User: The target is a putative acetyltransferase from Silvimonas: MKLVRTSADDLTALQACFFASVSVLAAADYTPEQRRAWVDLALNNAEDWRQKLATQFGWKAVENETVLGFILLVPQDNLVDWLYVAPAAANNGVATQLLRELERTARNLGMSQLETHASVTAQRFFARRGYEVVEQQVVEAGGSHLPRALMRKSLQ
The starting binder is a nanobody: EVQLVESGGGLVQPGRSLTLSCAASGSGFSLDIHGWYRQAPGKQRELVAAIYGSFPFEADSVKGRFTISRDNAKNSIYLQMNSLRPEDTALYYCARFGFSATGLNYWGQGTQVTVSS

Predicted complex (target, then binder):
Amino acid sequence: MKLVRTSADDLTALQACFFASVSVLAAADYTPEQRRAWVDLALNNAEDWRQKLATQFGWKAVENETVLGFILLVPQDNLVDWLYVAPAAANNGVATQLLRELERTARNLGMSQLETHASVTAQRFFARRGYEVVEQQVVEAGGSHLPRALMRKSLQ
Amino acid sequence: EVQLVESGGGLVQPGRSLTLSCAASGSGFSLDIHGWYRQAPGKQRELVAAIYGSFPFEADSVKGRFTISRDNAKNSIYLQMNSLRPEDTALYYCARFGFSATGLNYWGQGTQVTVSS
């Protein structure tokens, strides 16, 4: 497995990884209706994905041309925006390696903190990496309510 | 070796229906994500619908009109397209994305759908 910077050409592969991740790994914490709303919210906004891949700091974890996971840093907002891992690669340290690379880059850019809007599924992962809950949140999507949390970590 | 072969395209009048089919060869069909993408001249390729297991997605631009489905016994993916509009005119591609150790990404050659008023 190796970490590679993303480009705009990765759009379809990253969206597929996202779709698989939410479909399977979020099932423990979100109903089918909530996961459908989450998928609808994300996949109907292809221009947002293109803009982020073109302008922000993305990494994908790859093995034999297969995307095992990906992460996005938005430096302007001190934000870990995306973190998704394919179901077949879950619990293999992929999320940890992606976050470490993102945090190294954030420190090299002089950032003093990072924030993320963590799904219920991701909150324990971020907590183990030193992020603390700042605010409980609910995202409205297609008549569903998607709970999540704003979490923050000091890089100092 | 995986091949994806689309069929069912054609020229139709607005308001009519078409069913696109995608026959997949090779192993691992049931473990992969399958999708339909479309590309109109001068536009970027866009996701129309996807399915993983029994979990579907249809894009907002086609929701309520298009339905994705799969038949594991026939290794086939379908796109039922109802109430077709001129803006649905495009080359439609079947795609397969794997996440196993052999999880390569595969694309069909495409089938043309033309909706002419």
């Amino acid at each position: 497995m190796k970490l590679v910077r993303t480009s705009a050409d990765d759009l379809t592969a990253l969206q597929a990884c996202f779709f698989a991740s939410v479909s399977v790994l979020a099932a423990a914490d979100y109903t089918p209706e909530q996961r459908r709303a989450w998928v609808d919210l994300a996949l109907n906004n292809a221009e947002d994905w293109r803009q982020k891949l073109a302008t922000q700091f993305g990494w994908k974890a790859v093995e034999n041309e297969t995307v095992l996971g990906f992460i996005l840093l938005v430096p302007q907002d001190n934000l870990v925006d995306w973190l998704y891992v394919a179901p077949a690669a879950a619990n293999n340290g992929v999320a940890t390696q992606l976050l470490r690379e993102l945090e190294r880059t954030a420190r090299n850019l002089g950032m003093s903190q990072l924030e993320t809007h963590a799904s219920v599924t991701a909150q324990r992962f971020f907590a183990r990496r030193g992020y603390e809950v700042v605010e409980q949140q609910v995202v409205e999507a297609g008549g569903s309510h998607l709970p999540r949390a704003l979490m923050r970590k000091s890089l100092q | 070796e995986v091949q994806l072969v689309e069929s069912g395209g054609g020229l139709v009048q607005p308001g009519r229906s078409l069913t696109l089919s995608c026959a997949a060869s090779g192993s691992g069909f049931s473990l992969d994500i399958h999708g339909w993408y479309r590309q109109a001249p001068g536009k970027q390729r866009e996701l129309v619908a996807a399915i993983y297991g029994s979990f579907p997605f249809e894009a907002d631009s086609v929701k309520g009109r298009f339905t994705i489905s799969r038949d594991n016994a026939k290794n086939s993916i379908y796109l039922q397209m109802n109430s077709l509009r001129p803006e649905d005119t495009a080359l439609y591609y079947c795609a397969r994305f794997g996440f196993s150790a052999t999880g390569l990404n595969y694309w069909g050659q495409g089938t043309q759908v033309t909706v002419s008023s």
Where do they meet?

Reply: The binder's CDR2 covers a helical surface around target Phe19, while CDR3 reaches from target Thr12 and Ala16 to the loop and strand around Thr66. Numbering is sequential along each chain, with no antibody scheme. Every structure and binding outcome here is computed rather than measured. Each round is compared with the reference, the best design so far, and only a mutation that outperforms it is kept.

User: What does E58Y do?

Reply: It underperforms in silico. Binder Glu58 in CDR2 only grazes target Asp40, and tyrosine adds just a faint touch on Asn44. Meanwhile, binder Leu47 loses its contact with target Leu43.

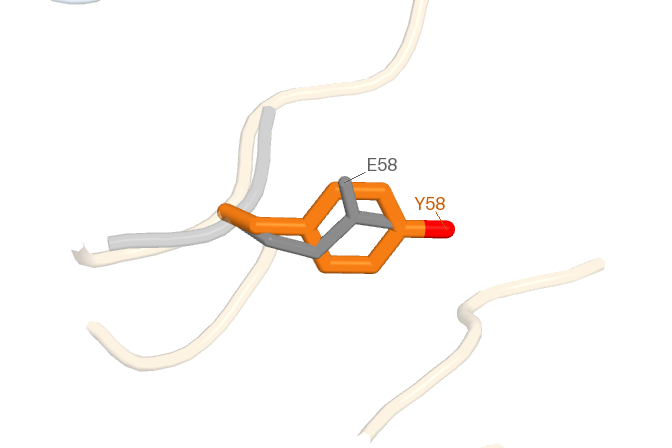
E58Y, with no target residue near enough to draw; close-ups show old side chains gray, new ones orange and target residues blue. These views use one predicted model apiece and draw its polar contacts as dashes; the text follows the consensus of the predictions, so the two can differ.

User: And G98T, in CDR3?

Reply: It is predicted to be harmless, but brings no gain. Either residue merely brushes target Thr66. Binder Leu47 and Phe57 lose contact with target Leu43 and Asp40, respectively, at no apparent cost.

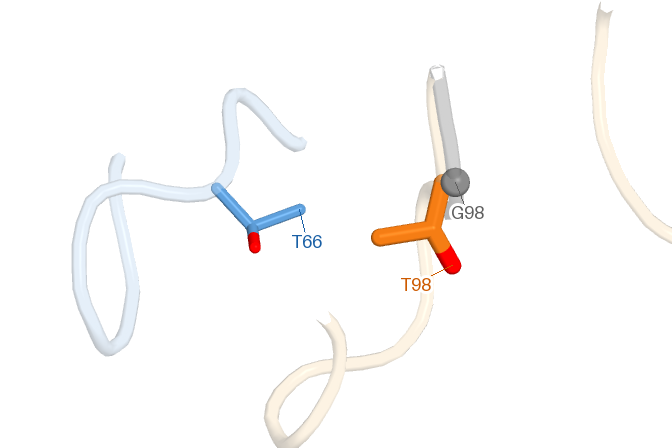
G98T beside target Thr66.

User: How does F97I fare?

Reply: This mutation is predicted to be harmful. Isoleucine still meets target Thr12 and Ala16, but binder Ile33, Tyr37 and Leu47 lose contact with target Ala20, Thr12 and Leu43, respectively. New CDR3 hydrogen bonds to target Val67 and Lys60 do not compensate. The larger ring may support the surrounding packing.

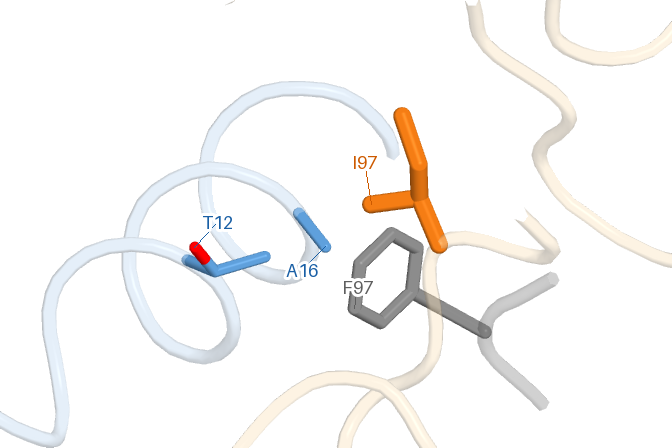
F97I with target Thr12 and Ala16.

User: What about Y52H?

Reply: It outperforms the starting design in silico and becomes the reference. In CDR2, Tyr52 lies against target Phe19, Ala20 and Val24. Histidine keeps the first two and hydrogen-bonds to target Ser23, while binder Phe57 leaves target Asp40. A smaller ring with polar nitrogens seems suited to this spot, where a hydroxyl borders nonpolar surface.

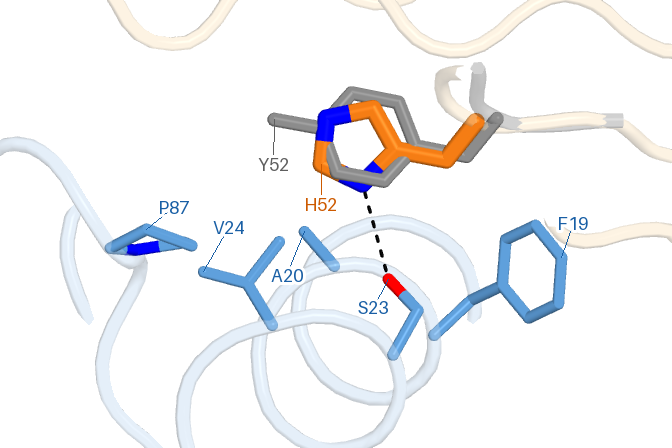
Y52H among target Phe19, Ala20, Ser23 and Val24.

User: What happens with L104P?

Reply: The design underperforms in silico. Leu104 in CDR3 lightly touches target Asn64, Glu65 and Thr66; proline reaches only Thr66, and binder Leu47 loses target Leu43. Proline's constrained backbone may fit this loop poorly.

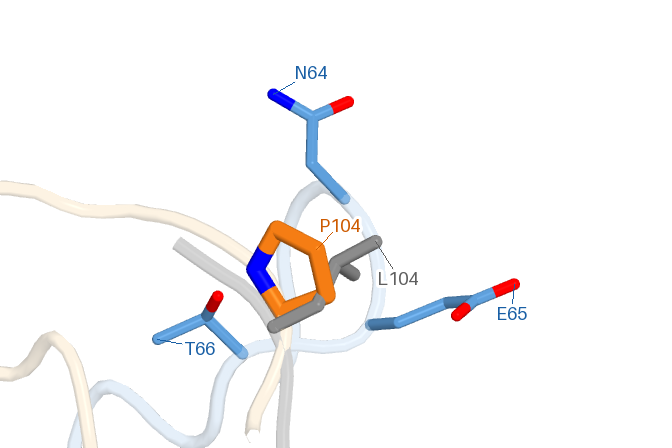
L104P near target Asn64, Glu65 and Thr66.

User: And next door, G103D?

Reply: It is predicted to be very harmful. The backbone hydrogen bond to target Thr66 survives, and binder Ala101 gains contact with target Glu63, so the contacts do not explain it. One possibility is repulsion between aspartate and target Glu63 and Glu65.

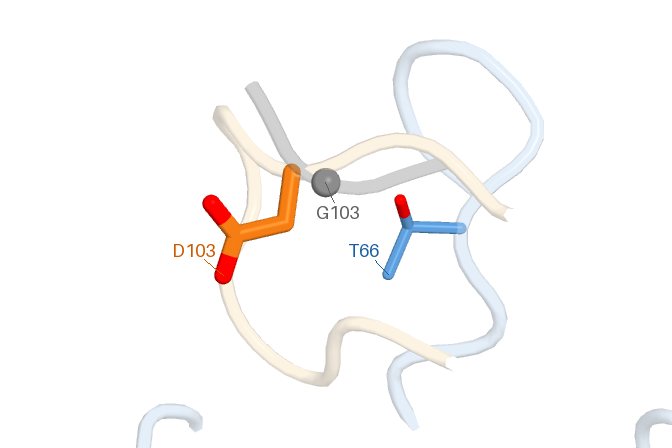
G103D beside target Thr66.

User: How about F55W, in CDR2?

Reply: It underperforms by a wide margin in silico. Phe55 nestles among target Phe19, Ser23, Arg35, Arg36 and Val39. Tryptophan loses Phe19, binder His52 loses its Ala20 contact and Ser23 hydrogen bond, and binder Leu47 leaves target Leu43. The bulkier ring probably disturbs its neighbors' fit.

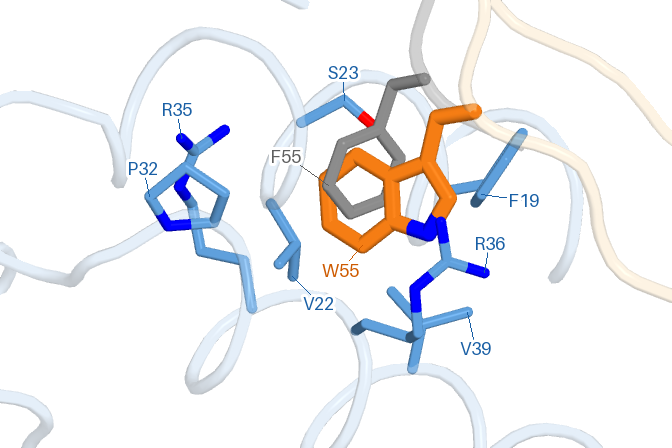
F55W among target Phe19, Ser23, Arg35, Arg36 and Val39.

User: What does F57Y change?

Reply: It is predicted to be harmful. This CDR2 ring keeps target Phe19, Val39, Leu43 and Asn44 and adds a hydrogen bond to Asn44. Binder Gln44 gains packing against target Arg50, while binder Leu47 loses Leu43. The new bond may not repay the cost of taking a hydroxyl out of water.

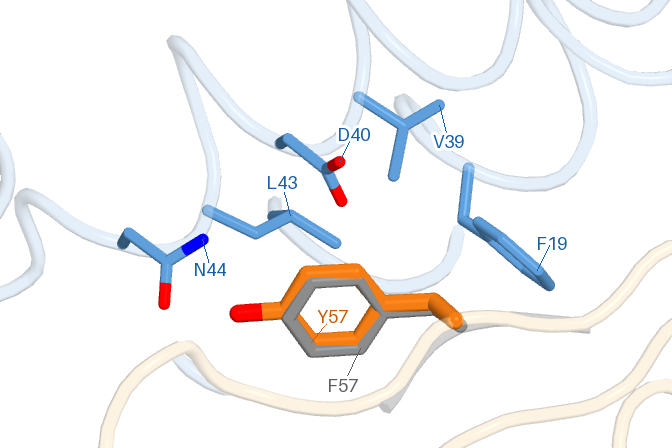
F57Y with target Phe19, Val39, Leu43 and Asn44.

User: And F55V?

Reply: In silico, it underperforms badly. Valine holds none of phenylalanine's contacts steadily, and the binder shifts. Its Leu47, His52 and Phe57 lose target Leu43, Ala20 and Phe19, respectively. This suggests that Phe55 is an anchor and valine is too short to replace it.

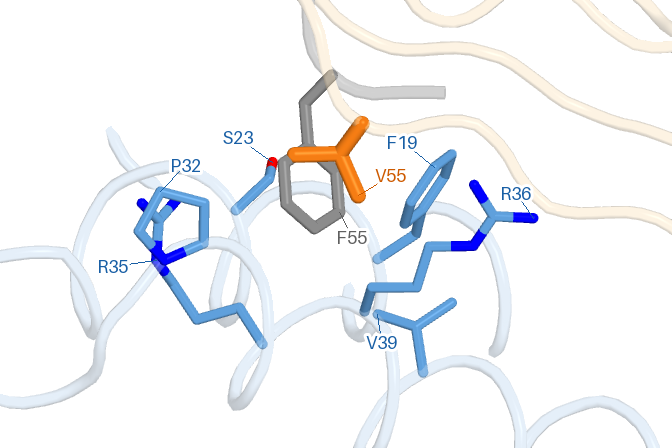
F55V with target Phe19, Ser23, Arg35, Arg36 and Val39.

User: What does G98T do with His52 present?

Reply: Again it is predicted to be harmless, and the reference stays. Contact with target Thr66 remains marginal. Binder Ala101 gains target Glu63, while binder Leu47 loses Leu43, so that loss alone is unlikely to explain the setbacks in other rounds.

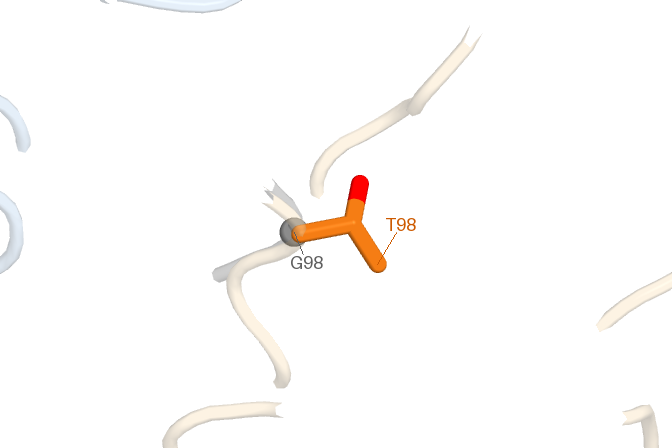
G98T, with no target residue near enough to draw.

User: What about F55Y?

Reply: The prediction is that it is very harmful. The binder cannot be placed reliably on the target, so there are no new contacts to interpret. Tyrosine adds only a hydroxyl; taken with tryptophan and valine, it suggests a site sensitive to both size and polarity.

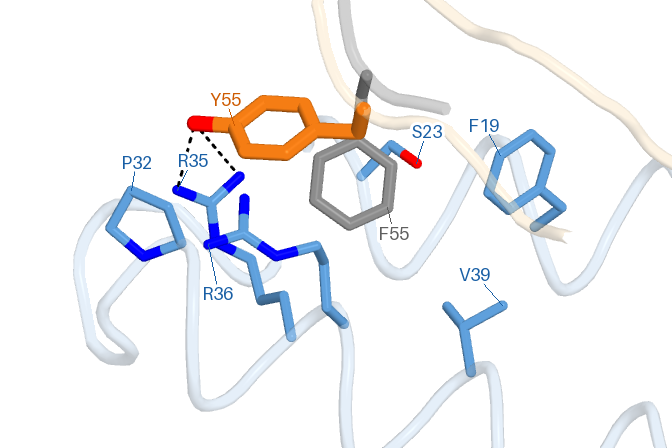
F55Y with target Phe19, Ser23, Arg35, Arg36 and Val39.

User: How does G103S compare?

Reply: It comes out level in silico and is not kept. The backbone bond to target Thr66 persists, and binder Gln44 and Ala101 gain packing against target Arg50 and Glu63. A small neutral side chain appears to fit, so aspartate's problem is more likely its charge or greater size than the loss of glycine.

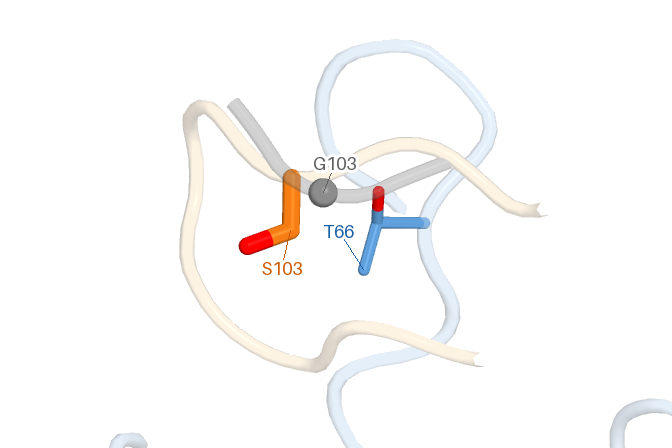
G103S beside target Thr66.

User: And S100N?

Reply: It is predicted to make little difference. This CDR3 position trades a glancing contact with target Thr66 for one with Ala88, so neither polar side chain seems to contribute much.

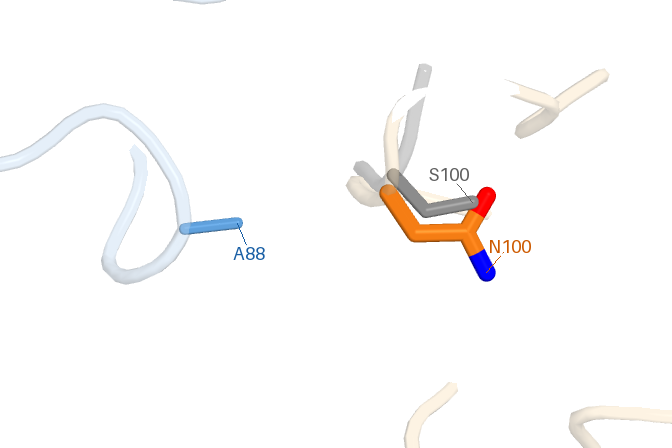
S100N near target Ala88.

User: What comes of P56L?

Reply: It underperforms in silico. Pro56 skims target Phe19, and leucine also brushes Arg36. Binder Phe99 gains target Pro87, but binder Ile33, Leu47 and His52 lose Ala16, Leu43 and Ala20, respectively. Proline may hold CDR2 in shape between Phe55 and Phe57.

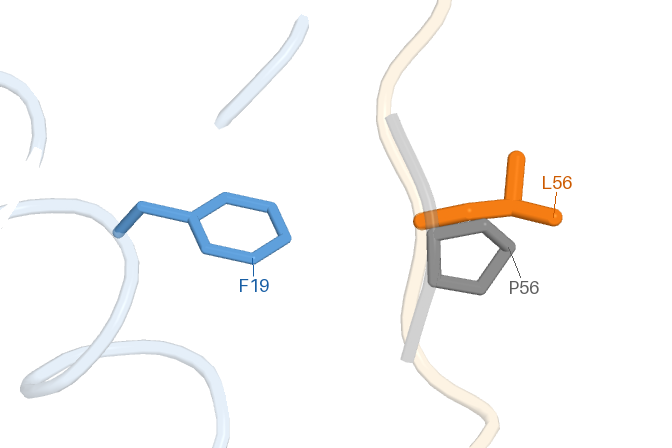
P56L near target Phe19.

User: How about F99T?

Reply: It is predicted to be helpful and joins Y52H in the reference. Phe99 rests against target Ala16, Cys17, Ala20 and Ala86, whereas threonine only grazes Thr66, Ala86 and Ala88. However, binder Ser100 and Asn105 gain backbone hydrogen bonds to target Thr66 and Glu65, and binder Ala101 meets target Glu63. The smaller residue may let CDR3 settle along that stretch.

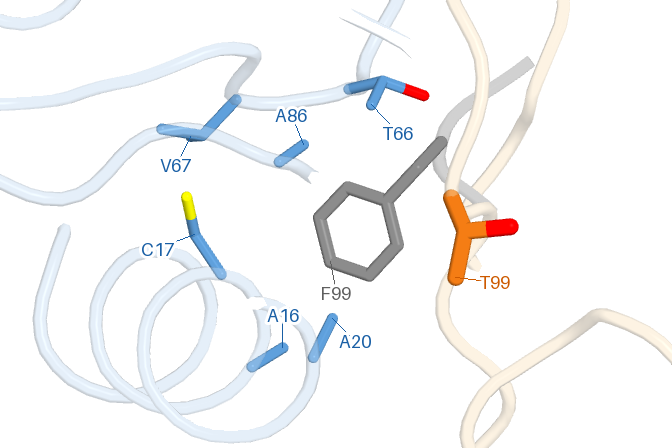
F99T with target Ala16, Cys17, Ala20, Thr66 and Ala86.

User: What does E58Y do on this reference?

Reply: Here it underperforms heavily in silico. Glu58 has no stable target contact, tyrosine just brushes target Asp40 and Asn44, and binder Leu47 loses target Leu43. These small changes do not account for so large a drop.

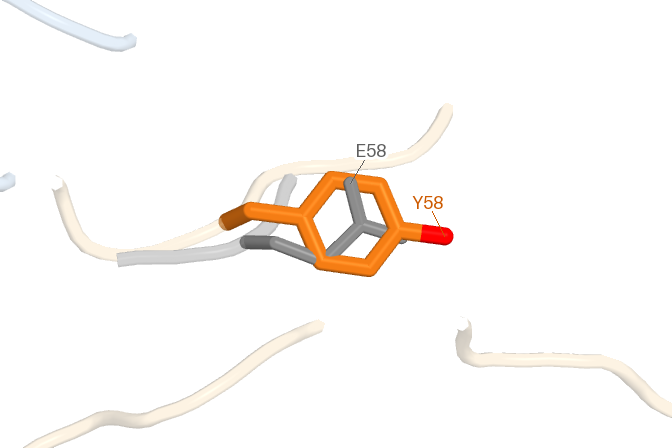
E58Y, with no target residue within drawing range.

User: Which design is best overall?

Reply: Y52H+F99T, which far outperforms the start in silico and has a confidently predicted interface: EVQLVESGGGLVQPGRSLTLSCAASGSGFSLDIHGWYRQAPGKQRELVAAIHGSFPFEADSVKGRFTISRDNAKNSIYLQMNSLRPEDTALYYCARFGTSATGLNYWGQGTQVTVSS

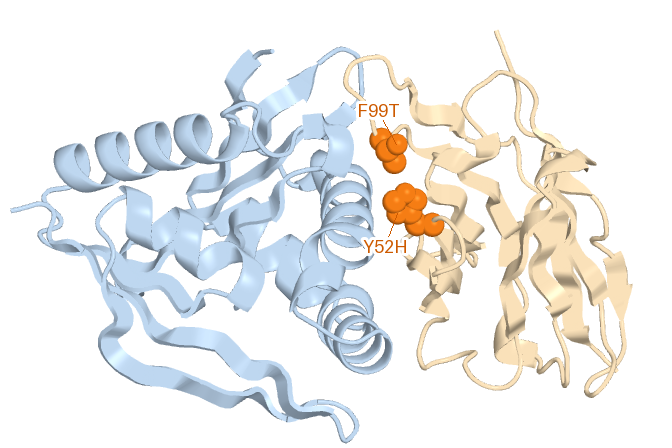
The whole complex, target pale blue and binder pale orange, with the Y52H+F99T side chains as orange spheres.

User: So what does this target want from a binder?

Reply: The predictions favor closely fitted rings around target Phe19: phenylalanine at binder positions 55 and 57, and histidine at 52, which also hydrogen-bonds to target Ser23. Binder Ile33 and Phe97 cover the neighboring surface around target Ala16. At the edge, binder Asp60 hydrogen-bonds to target Asn44, and binder Lys63 forms a salt bridge with target Asp40.

In CDR3, they favor threonine over phenylalanine at 99, glycine or serine at 103, and backbone hydrogen bonds along target Asn64 to Thr66.

They most strongly disfavor a larger, smaller or more polar residue at binder position 55, aspartate at 103 and, in the best design, tyrosine at 58. F57Y, F97I, P56L and L104P are also predicted to be harmful. How the loops fit as a whole appears to matter more than how much any one side chain touches.